Client: The target is an HTH arsR-type domain-containing protein, with this sequence: MPGELPHPERSDIQLTDVLFALSDPERLAITRQLADGPLDMAECHATDPNLPKSTKSHFMKVLREAGVIRNEPNGRRRILTLRRDDLDALFPGLLDSVLRD

The starting minibinder is: SMFRFVKNVMKEFDKLIRDLEKEIKEEDDDDEREKLRRLRKRARENRKILKRMLRRAAREEGIELSDDDD

The two are predicted to dock like this:
Amino acid sequence: MPGELPHPERSDIQLTDVLFALSDPERLAITRQLADGPLDMAECHATDPNLPKSTKSHFMKVLREAGVIRNEPNGRRRILTLRRDDLDALFPGLLDSVLRD
Amino acid sequence: SMFRFVKNVMKEFDKLIRDLEKEIKEEDDDDEREKLRRLRKRARENRKILKRMLRRAAREEGIELSDDDD
């Protein structure tokens, strides 16, 4: 389908990839915003509100390919969601530990 | 740093495993107890992966591991 991006299946998500993806402070901040529910790509901001679009796109790609988020089209928009059910099933306690503030 | 991040996650997994051990001892329902045992097994397996990641990060960052990092 045009507009769809690849996402790993639950069984392909590796703890090492998830931790690498979340180890960057900006990617962790993005992930924390999604803990409260889905967001439009344009509404999701790292701690730096002036982050270049290309850098933000790269961060989203790293998070998506690790299995931390979904990035799916909804009309002309891109909707981001945290893959909480997958990550909680695979790695109980992980999200709670990294999303604590 | 990757080392600090993984070390903090490992500490939380150690707490999780300890809490699960207590809950397993206190749970009277066989089905619920079995679910808790499966969670504990999963947490222990993931802790082994975290330990390997911690050792790799220590090596890459030039950090000497203490006995408590095991």

Consultant: All structures and effects on binding described here are computed predictions, not laboratory measurements.

Client: What happens with alanine in place of the binder's Phe13 and isoleucine in place of its Leu39?

Consultant: The pair is expected to enhance affinity. Ala13, in the first helix, gives up phenylalanine's contact with target Leu94, while Ile39, in the second, still meets target Pro92. Binder Leu16 now reaches that proline too. Removing the ring may let the helices settle closer, though neither replacement can be credited alone. This variant becomes the template.

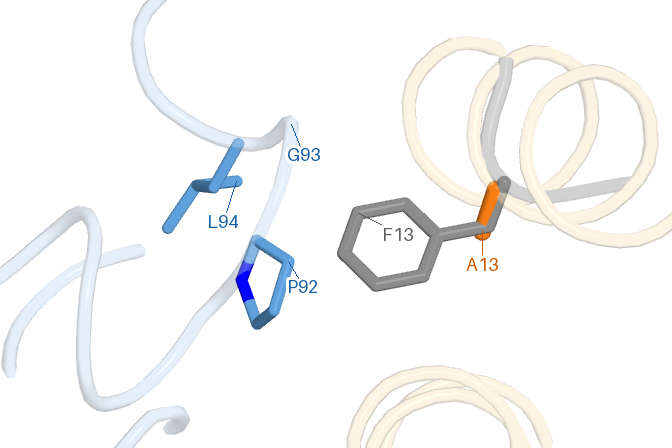
Alanine in place of Phe13 near Pro92, Gly93 and Leu94, with the old side chain gray, the new one orange and target residues blue. Dashes in these pictures mark polar contacts in a single prediction; the text goes by what most predictions agree on, which may be fewer bonds.

Client: And asparagine in place of Met2, with histidine in place of Glu12?

Consultant: Predicted affinity falls sharply. Met2 lies against target Phe20 and Ser23, whereas the shorter, polar asparagine only grazes the serine. His12 still meets target Ser97 but loses the salt bridge to Arg100. Either loss could matter, and the template stays.

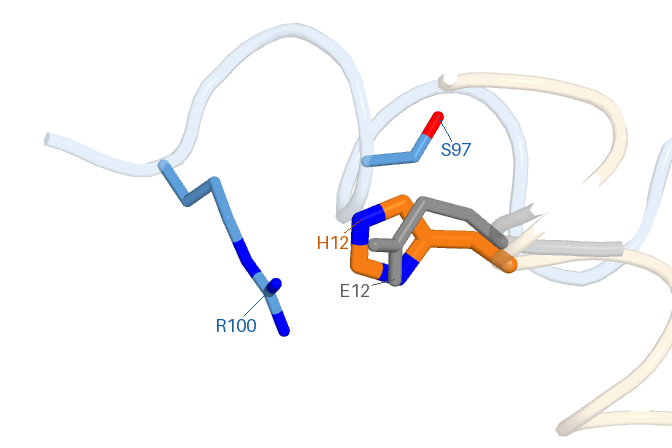
Histidine in place of Glu12, beside target Ser97 and Arg100.

Client: What about glutamine in place of Asn46?

Consultant: That is expected to reduce affinity greatly. From the second helix, Asn46 nestles against target Leu15 and Phe91 and hydrogen-bonds to the backbone of Leu90. The variant has no reliably predicted placement. Glutamine offers the same amide, so its extra length is the likely problem.

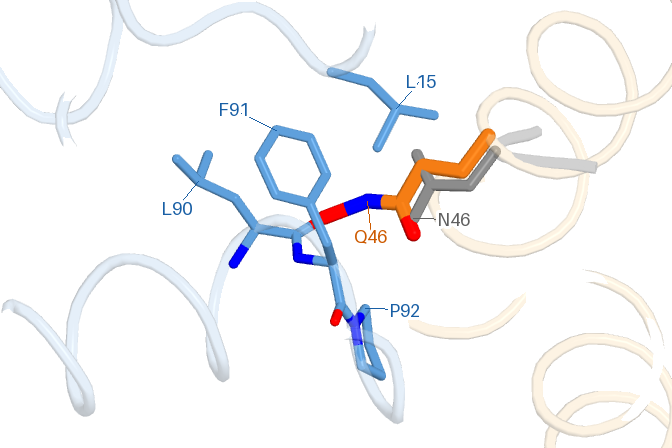
Glutamine in place of Asn46, with target Leu15, Leu90, Phe91 and Pro92.

Client: Leucine in place of Phe5, plus arginine in place of Lys25?

Consultant: Affinity is expected to stay about the same. Leu5 keeps the ring's contacts with target Leu19, Leu22 and Ser23, missing only Val98, so a smaller hydrophobic group seems adequate. Binder position 25 has no lasting contact either way. Neither replacement is kept.

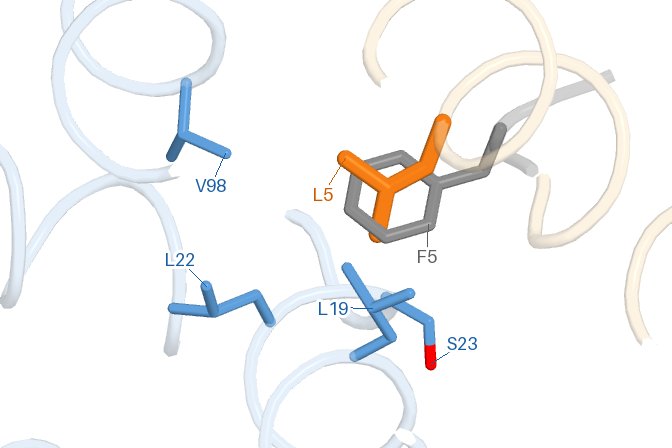
Leucine in place of Phe5, among target Leu19, Leu22, Ser23 and Val98.

Client: How does methionine in place of Ile49 fare?

Consultant: It is expected to reduce affinity. Both side chains touch target Leu15, but binder Asn46 loses its own contact with that leucine. The flexible methionine may support the local packing less well than branched isoleucine, which stays.

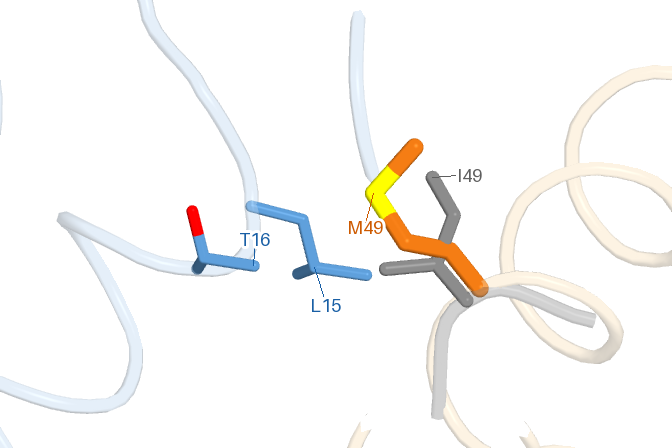
Methionine in place of Ile49, near target Leu15 and Thr16.

Client: And threonine in place of Val9?

Consultant: A large drop in affinity is predicted. Val9 rests on target Leu19 and Leu94, which threonine only brushes, and binder Arg42 loses its hydrogen bond to the target's Ala89 backbone. Valine and threonine have similar shapes, so the cost probably comes from putting a hydroxyl among leucines.

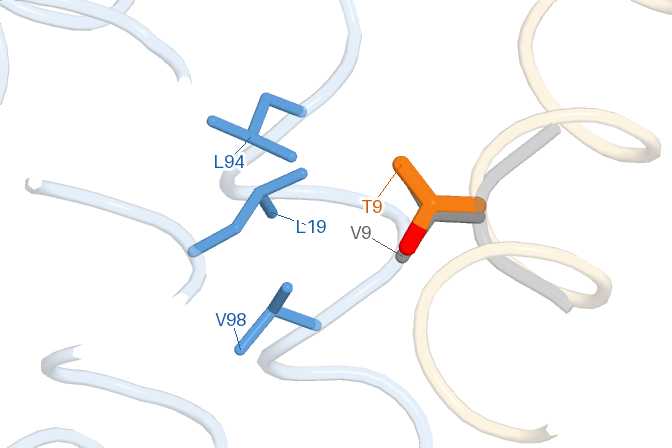
Threonine in place of Val9, facing target Leu19, Leu94 and Val98.

Client: What does tyrosine in place of Phe5 do?

Consultant: It is expected to reduce affinity substantially. The ring still meets target Leu19 and Ser23 but loses Leu22 and Val98. Since leucine appears tolerated here, this hydrophobic patch probably lacks room, or a polar partner, for the added hydroxyl.

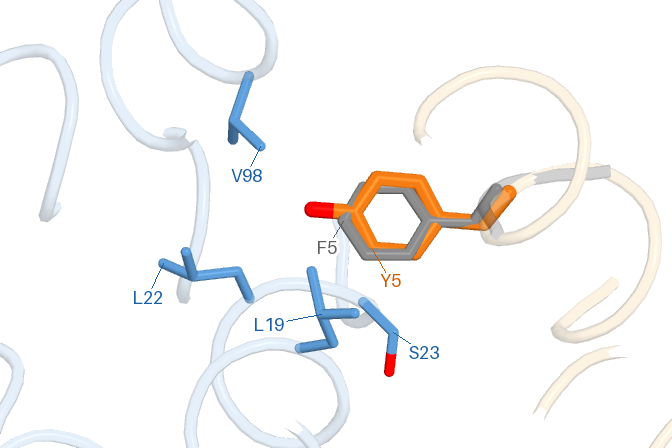
Tyrosine in place of Phe5, with target Leu19, Leu22, Ser23 and Val98.

Client: Serine in place of Leu50?

Consultant: Expected affinity is far lower. In the template, Leu50 sits against target Leu15; with serine, the binder's position becomes uncertain. A small polar group presumably leaves that hydrophobic surface poorly covered.

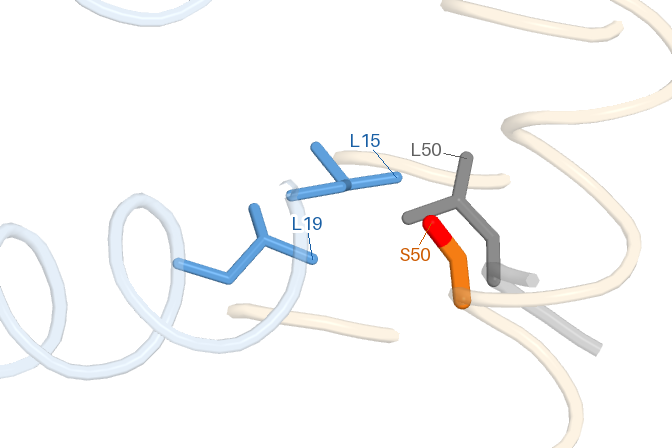
Serine in place of Leu50, near target Leu15 and Leu19.

Client: How about tyrosine in place of Arg42?

Consultant: This is expected to reduce affinity markedly, and no dependable complex emerges. Arg42 lies along target Leu90 and Pro92 and hydrogen-bonds to the Ala89 backbone. A rigid ring probably cannot copy that combination of a flexible stem and a hydrogen-donating tip.

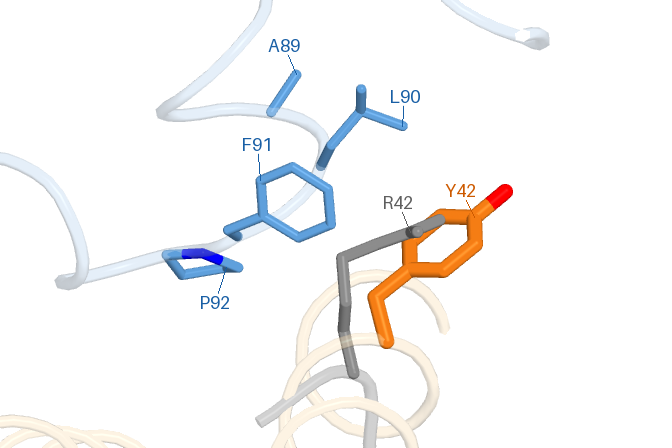
Tyrosine in place of Arg42, beside target Ala89, Leu90, Phe91 and Pro92.

Client: Tryptophan in place of Leu50, together with phenylalanine in place of Met53?

Consultant: Predicted affinity drops steeply. The template covers target Leu15 with Leu50, and target Thr16 and Leu19 with Met53, but the variant cannot be placed with confidence. Two bulky rings may crowd this helix face, though their effects cannot be separated.

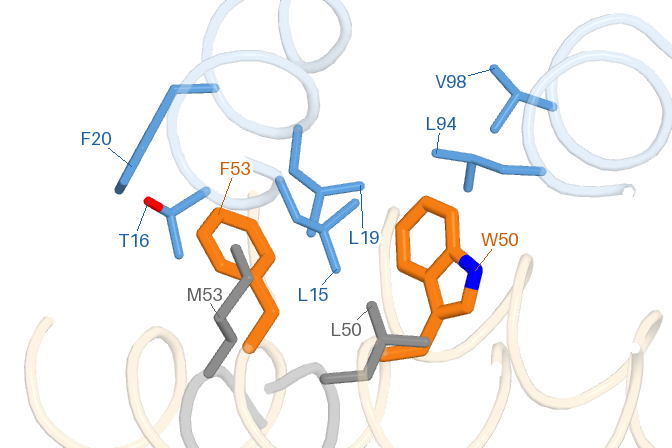
Tryptophan in place of Leu50 and phenylalanine in place of Met53, near target Leu15, Thr16, Leu19 and Phe20.

Client: What about aspartate in place of Glu12?

Consultant: It is expected to enhance affinity greatly. Asp12 keeps both the contact with target Ser97 and the salt bridge to Arg100, and adds a hydrogen bond to the serine. The shorter side chain apparently positions its carboxylate to serve both partners. This variant is the new template.

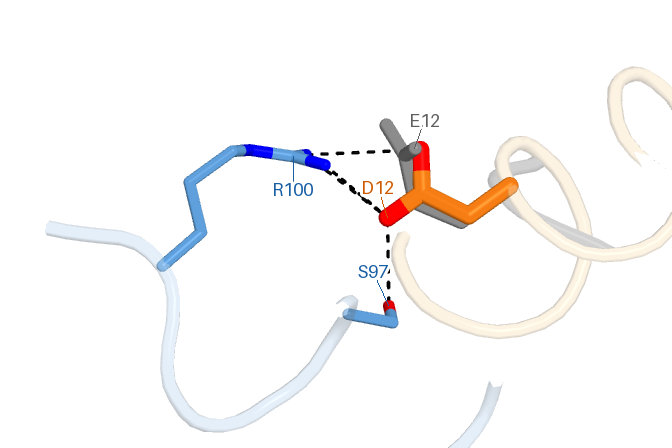
Aspartate in place of Glu12, beside target Ser97 and Arg100.

Client: Glutamate in place of Arg56, and proline in place of Asp67?

Consultant: Little change in affinity is expected. Binder position 56, in the second helix, and position 67, in the tail, make no persistent target contact before or after. The template is unchanged.

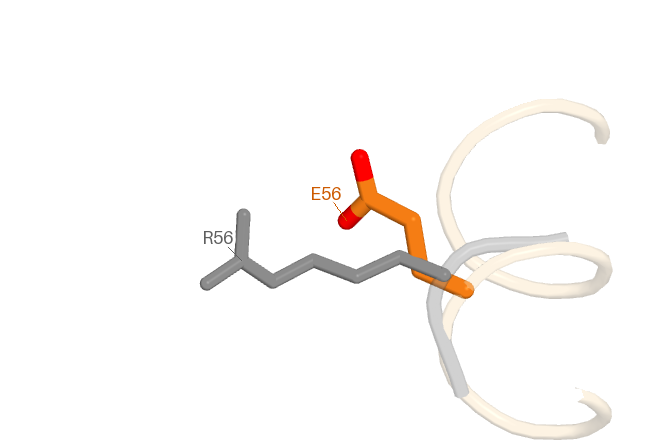
Glutamate in place of Arg56, with no target residue close enough to draw.

Client: Arginine in place of Lys11, with serine in place of Asp29?

Consultant: Predicted affinity holds about level. Lys11 has no stable contact, while Arg11 brings its positive charge near target Arg100, without an evident net cost. Position 29, in the binder's connecting loop, stays off the interface. Neither is adopted.

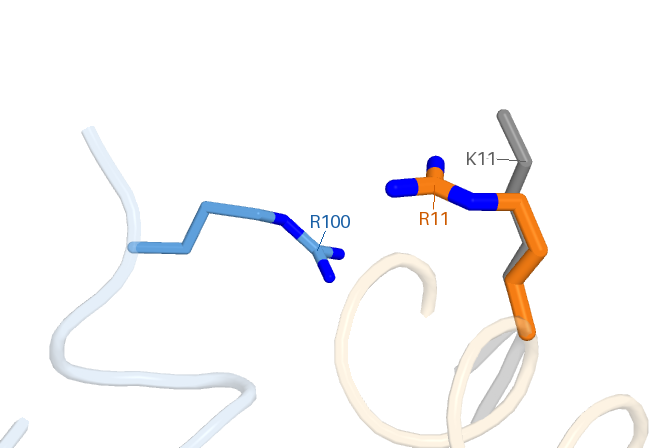
Arginine in place of Lys11, near target Arg100.

Client: And serine in place of Asp29, with threonine in place of Ala43?

Consultant: Affinity is expected to remain much as it is. Ser29 again makes no steady contact, and Thr43 just skims target Pro92, which alanine does not engage. That seems too little to matter, and the template stands.

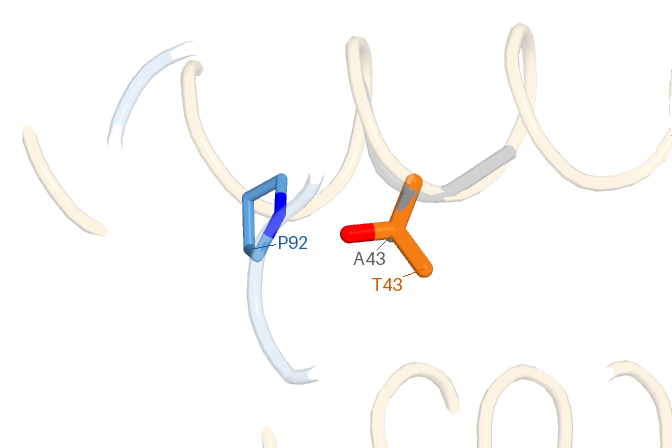
Threonine in place of Ala43, near target Pro92.

Client: What if arginine in place of Lys11 accompanies threonine in place of Ala43?

Consultant: Together they are expected to reduce affinity. Arg11 has no lasting target contact here, and Thr43 again only skims target Pro92. Each appears harmless alongside Ser29, and the contacts do not explain the decline.

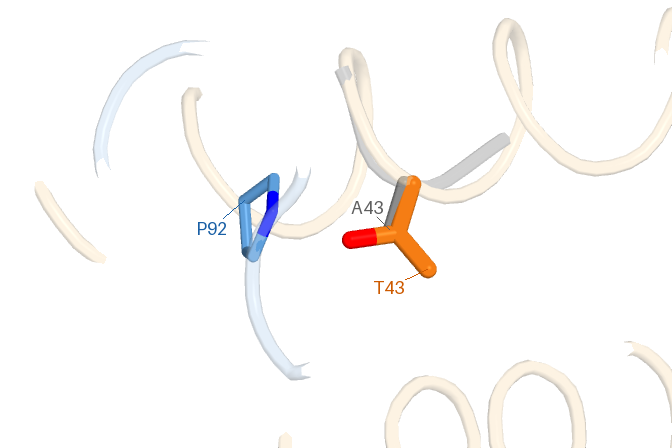
Threonine in place of Ala43, beside target Pro92.

Client: Isoleucine in place of Val9, plus phenylalanine in place of Leu50?

Consultant: A large loss of affinity is predicted. Val9 touches the target only lightly in this template, whereas Ile9 presses on target Leu94 and Val98. Phe50 extends beyond target Leu15 to Leu19 and Leu94. However, binder Met2 loses target Phe20, so the added bulk may shift the binder out of its fit.

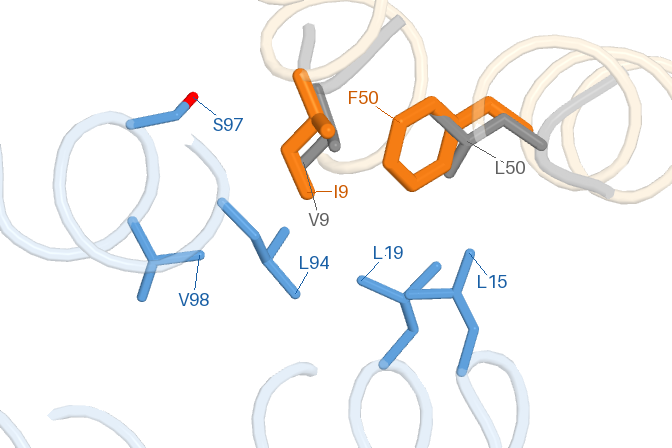
Isoleucine in place of Val9 and phenylalanine in place of Leu50, among target Leu15, Leu19, Leu94 and Val98.

Client: Glutamine in place of Asp12, and tyrosine in place of Asn46?

Consultant: These are expected to reduce affinity severely, leaving no trustworthy binding pose. Glutamine lacks the charge that pairs with target Arg100, and tyrosine is probably too large to copy asparagine's bond to the target's Leu90 backbone. Either could be responsible.

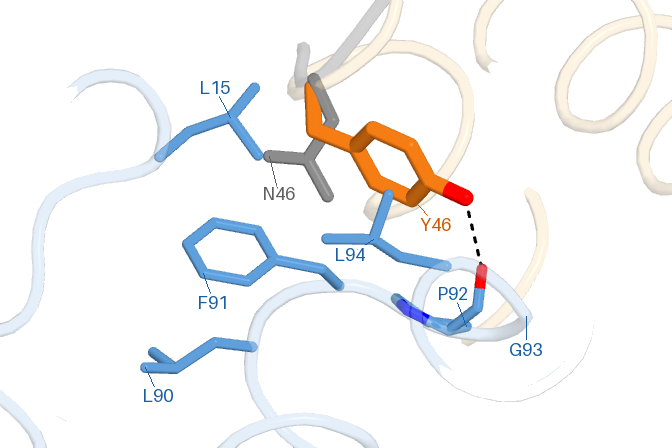
Tyrosine in place of Asn46, with target Leu15, Leu90, Phe91 and Pro92.

Client: Tyrosine in place of Asp12, with tryptophan in place of Leu50?

Consultant: Expected affinity falls a long way, and the arrangement of the complex is uncertain. Tyrosine cannot form aspartate's salt bridge to target Arg100, while tryptophan may overfill the space by target Leu15. Their shares of the loss are unknown.

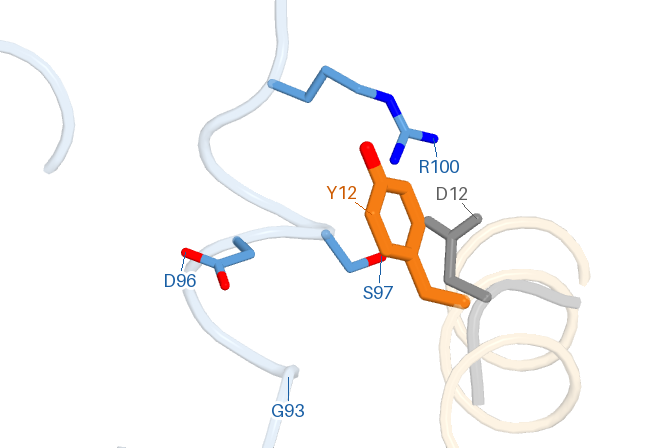
Tyrosine in place of Asp12, laid onto the template's pose near target Asp96, Ser97 and Arg100.

Client: And phenylalanine in place of Arg42?

Consultant: It is expected to reduce affinity greatly, with no convincing placement on the target. Its ring cannot supply arginine's hydrogen bond to the target's Ala89 backbone. Tyrosine fares similarly, suggesting that aromatic packing near target Pro92 is no substitute.

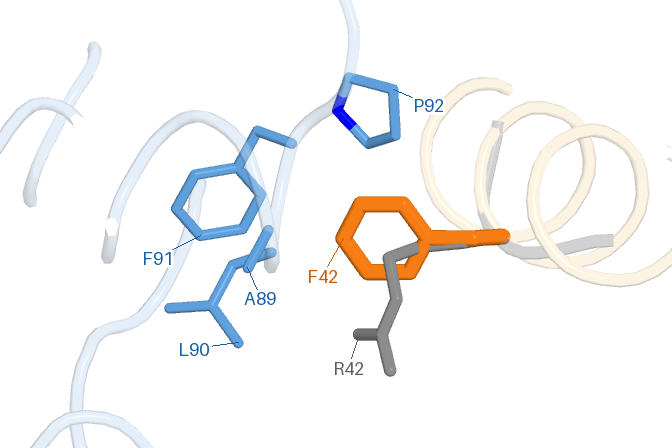
Phenylalanine in place of Arg42, laid onto the template's pose beside target Ala89, Leu90, Phe91 and Pro92.

Client: Which design comes out best overall?

Consultant: The template carrying Asp12, Ala13 and Ile39. It has a confidently modelled interface and is expected to bind far more tightly than the starting design. Its sequence is: SMFRFVKNVMKDADKLIRDLEKEIKEEDDDDEREKLRRIRKRARENRKILKRMLRRAAREEGIELSDDDD

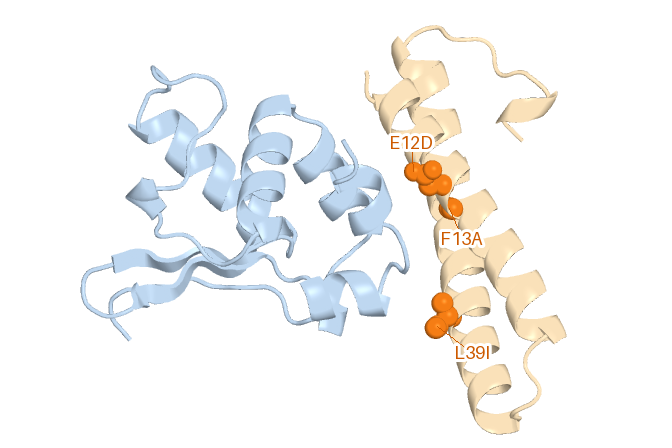
The final complex, with the target pale blue, the binder pale orange and side chains that differ from the start as orange spheres.

Client: So what does this target want from a binder?

Consultant: The predictions favor moderately sized hydrophobic side chains over the target's helices. On the binder's first helix, that means Met2 against target Phe20 and Ser23, phenylalanine or leucine at position 5 by target Leu19 and Leu22, and Val9 nearby. On its second, Ile49 and Leu50 cover target Leu15, and Met53 covers target Thr16 and Leu19. Binder Leu16 and Ile39 meet target Pro92, in a design with a small residue at position 13.

They also favor closely fitted polar groups: binder Asp12 for target Ser97 and Arg100, and binder Arg42 and Asn46 for the target backbone at Ala89 and Leu90.

On the binder, the predictions argue against hydroxyls at positions 5, 9 and 50, rings at 42, methionine at 49 and anything longer than asparagine at 46. Losing the negative charge at 12 and adding bulk at 50 also look unfavorable, although both appear only alongside other replacements.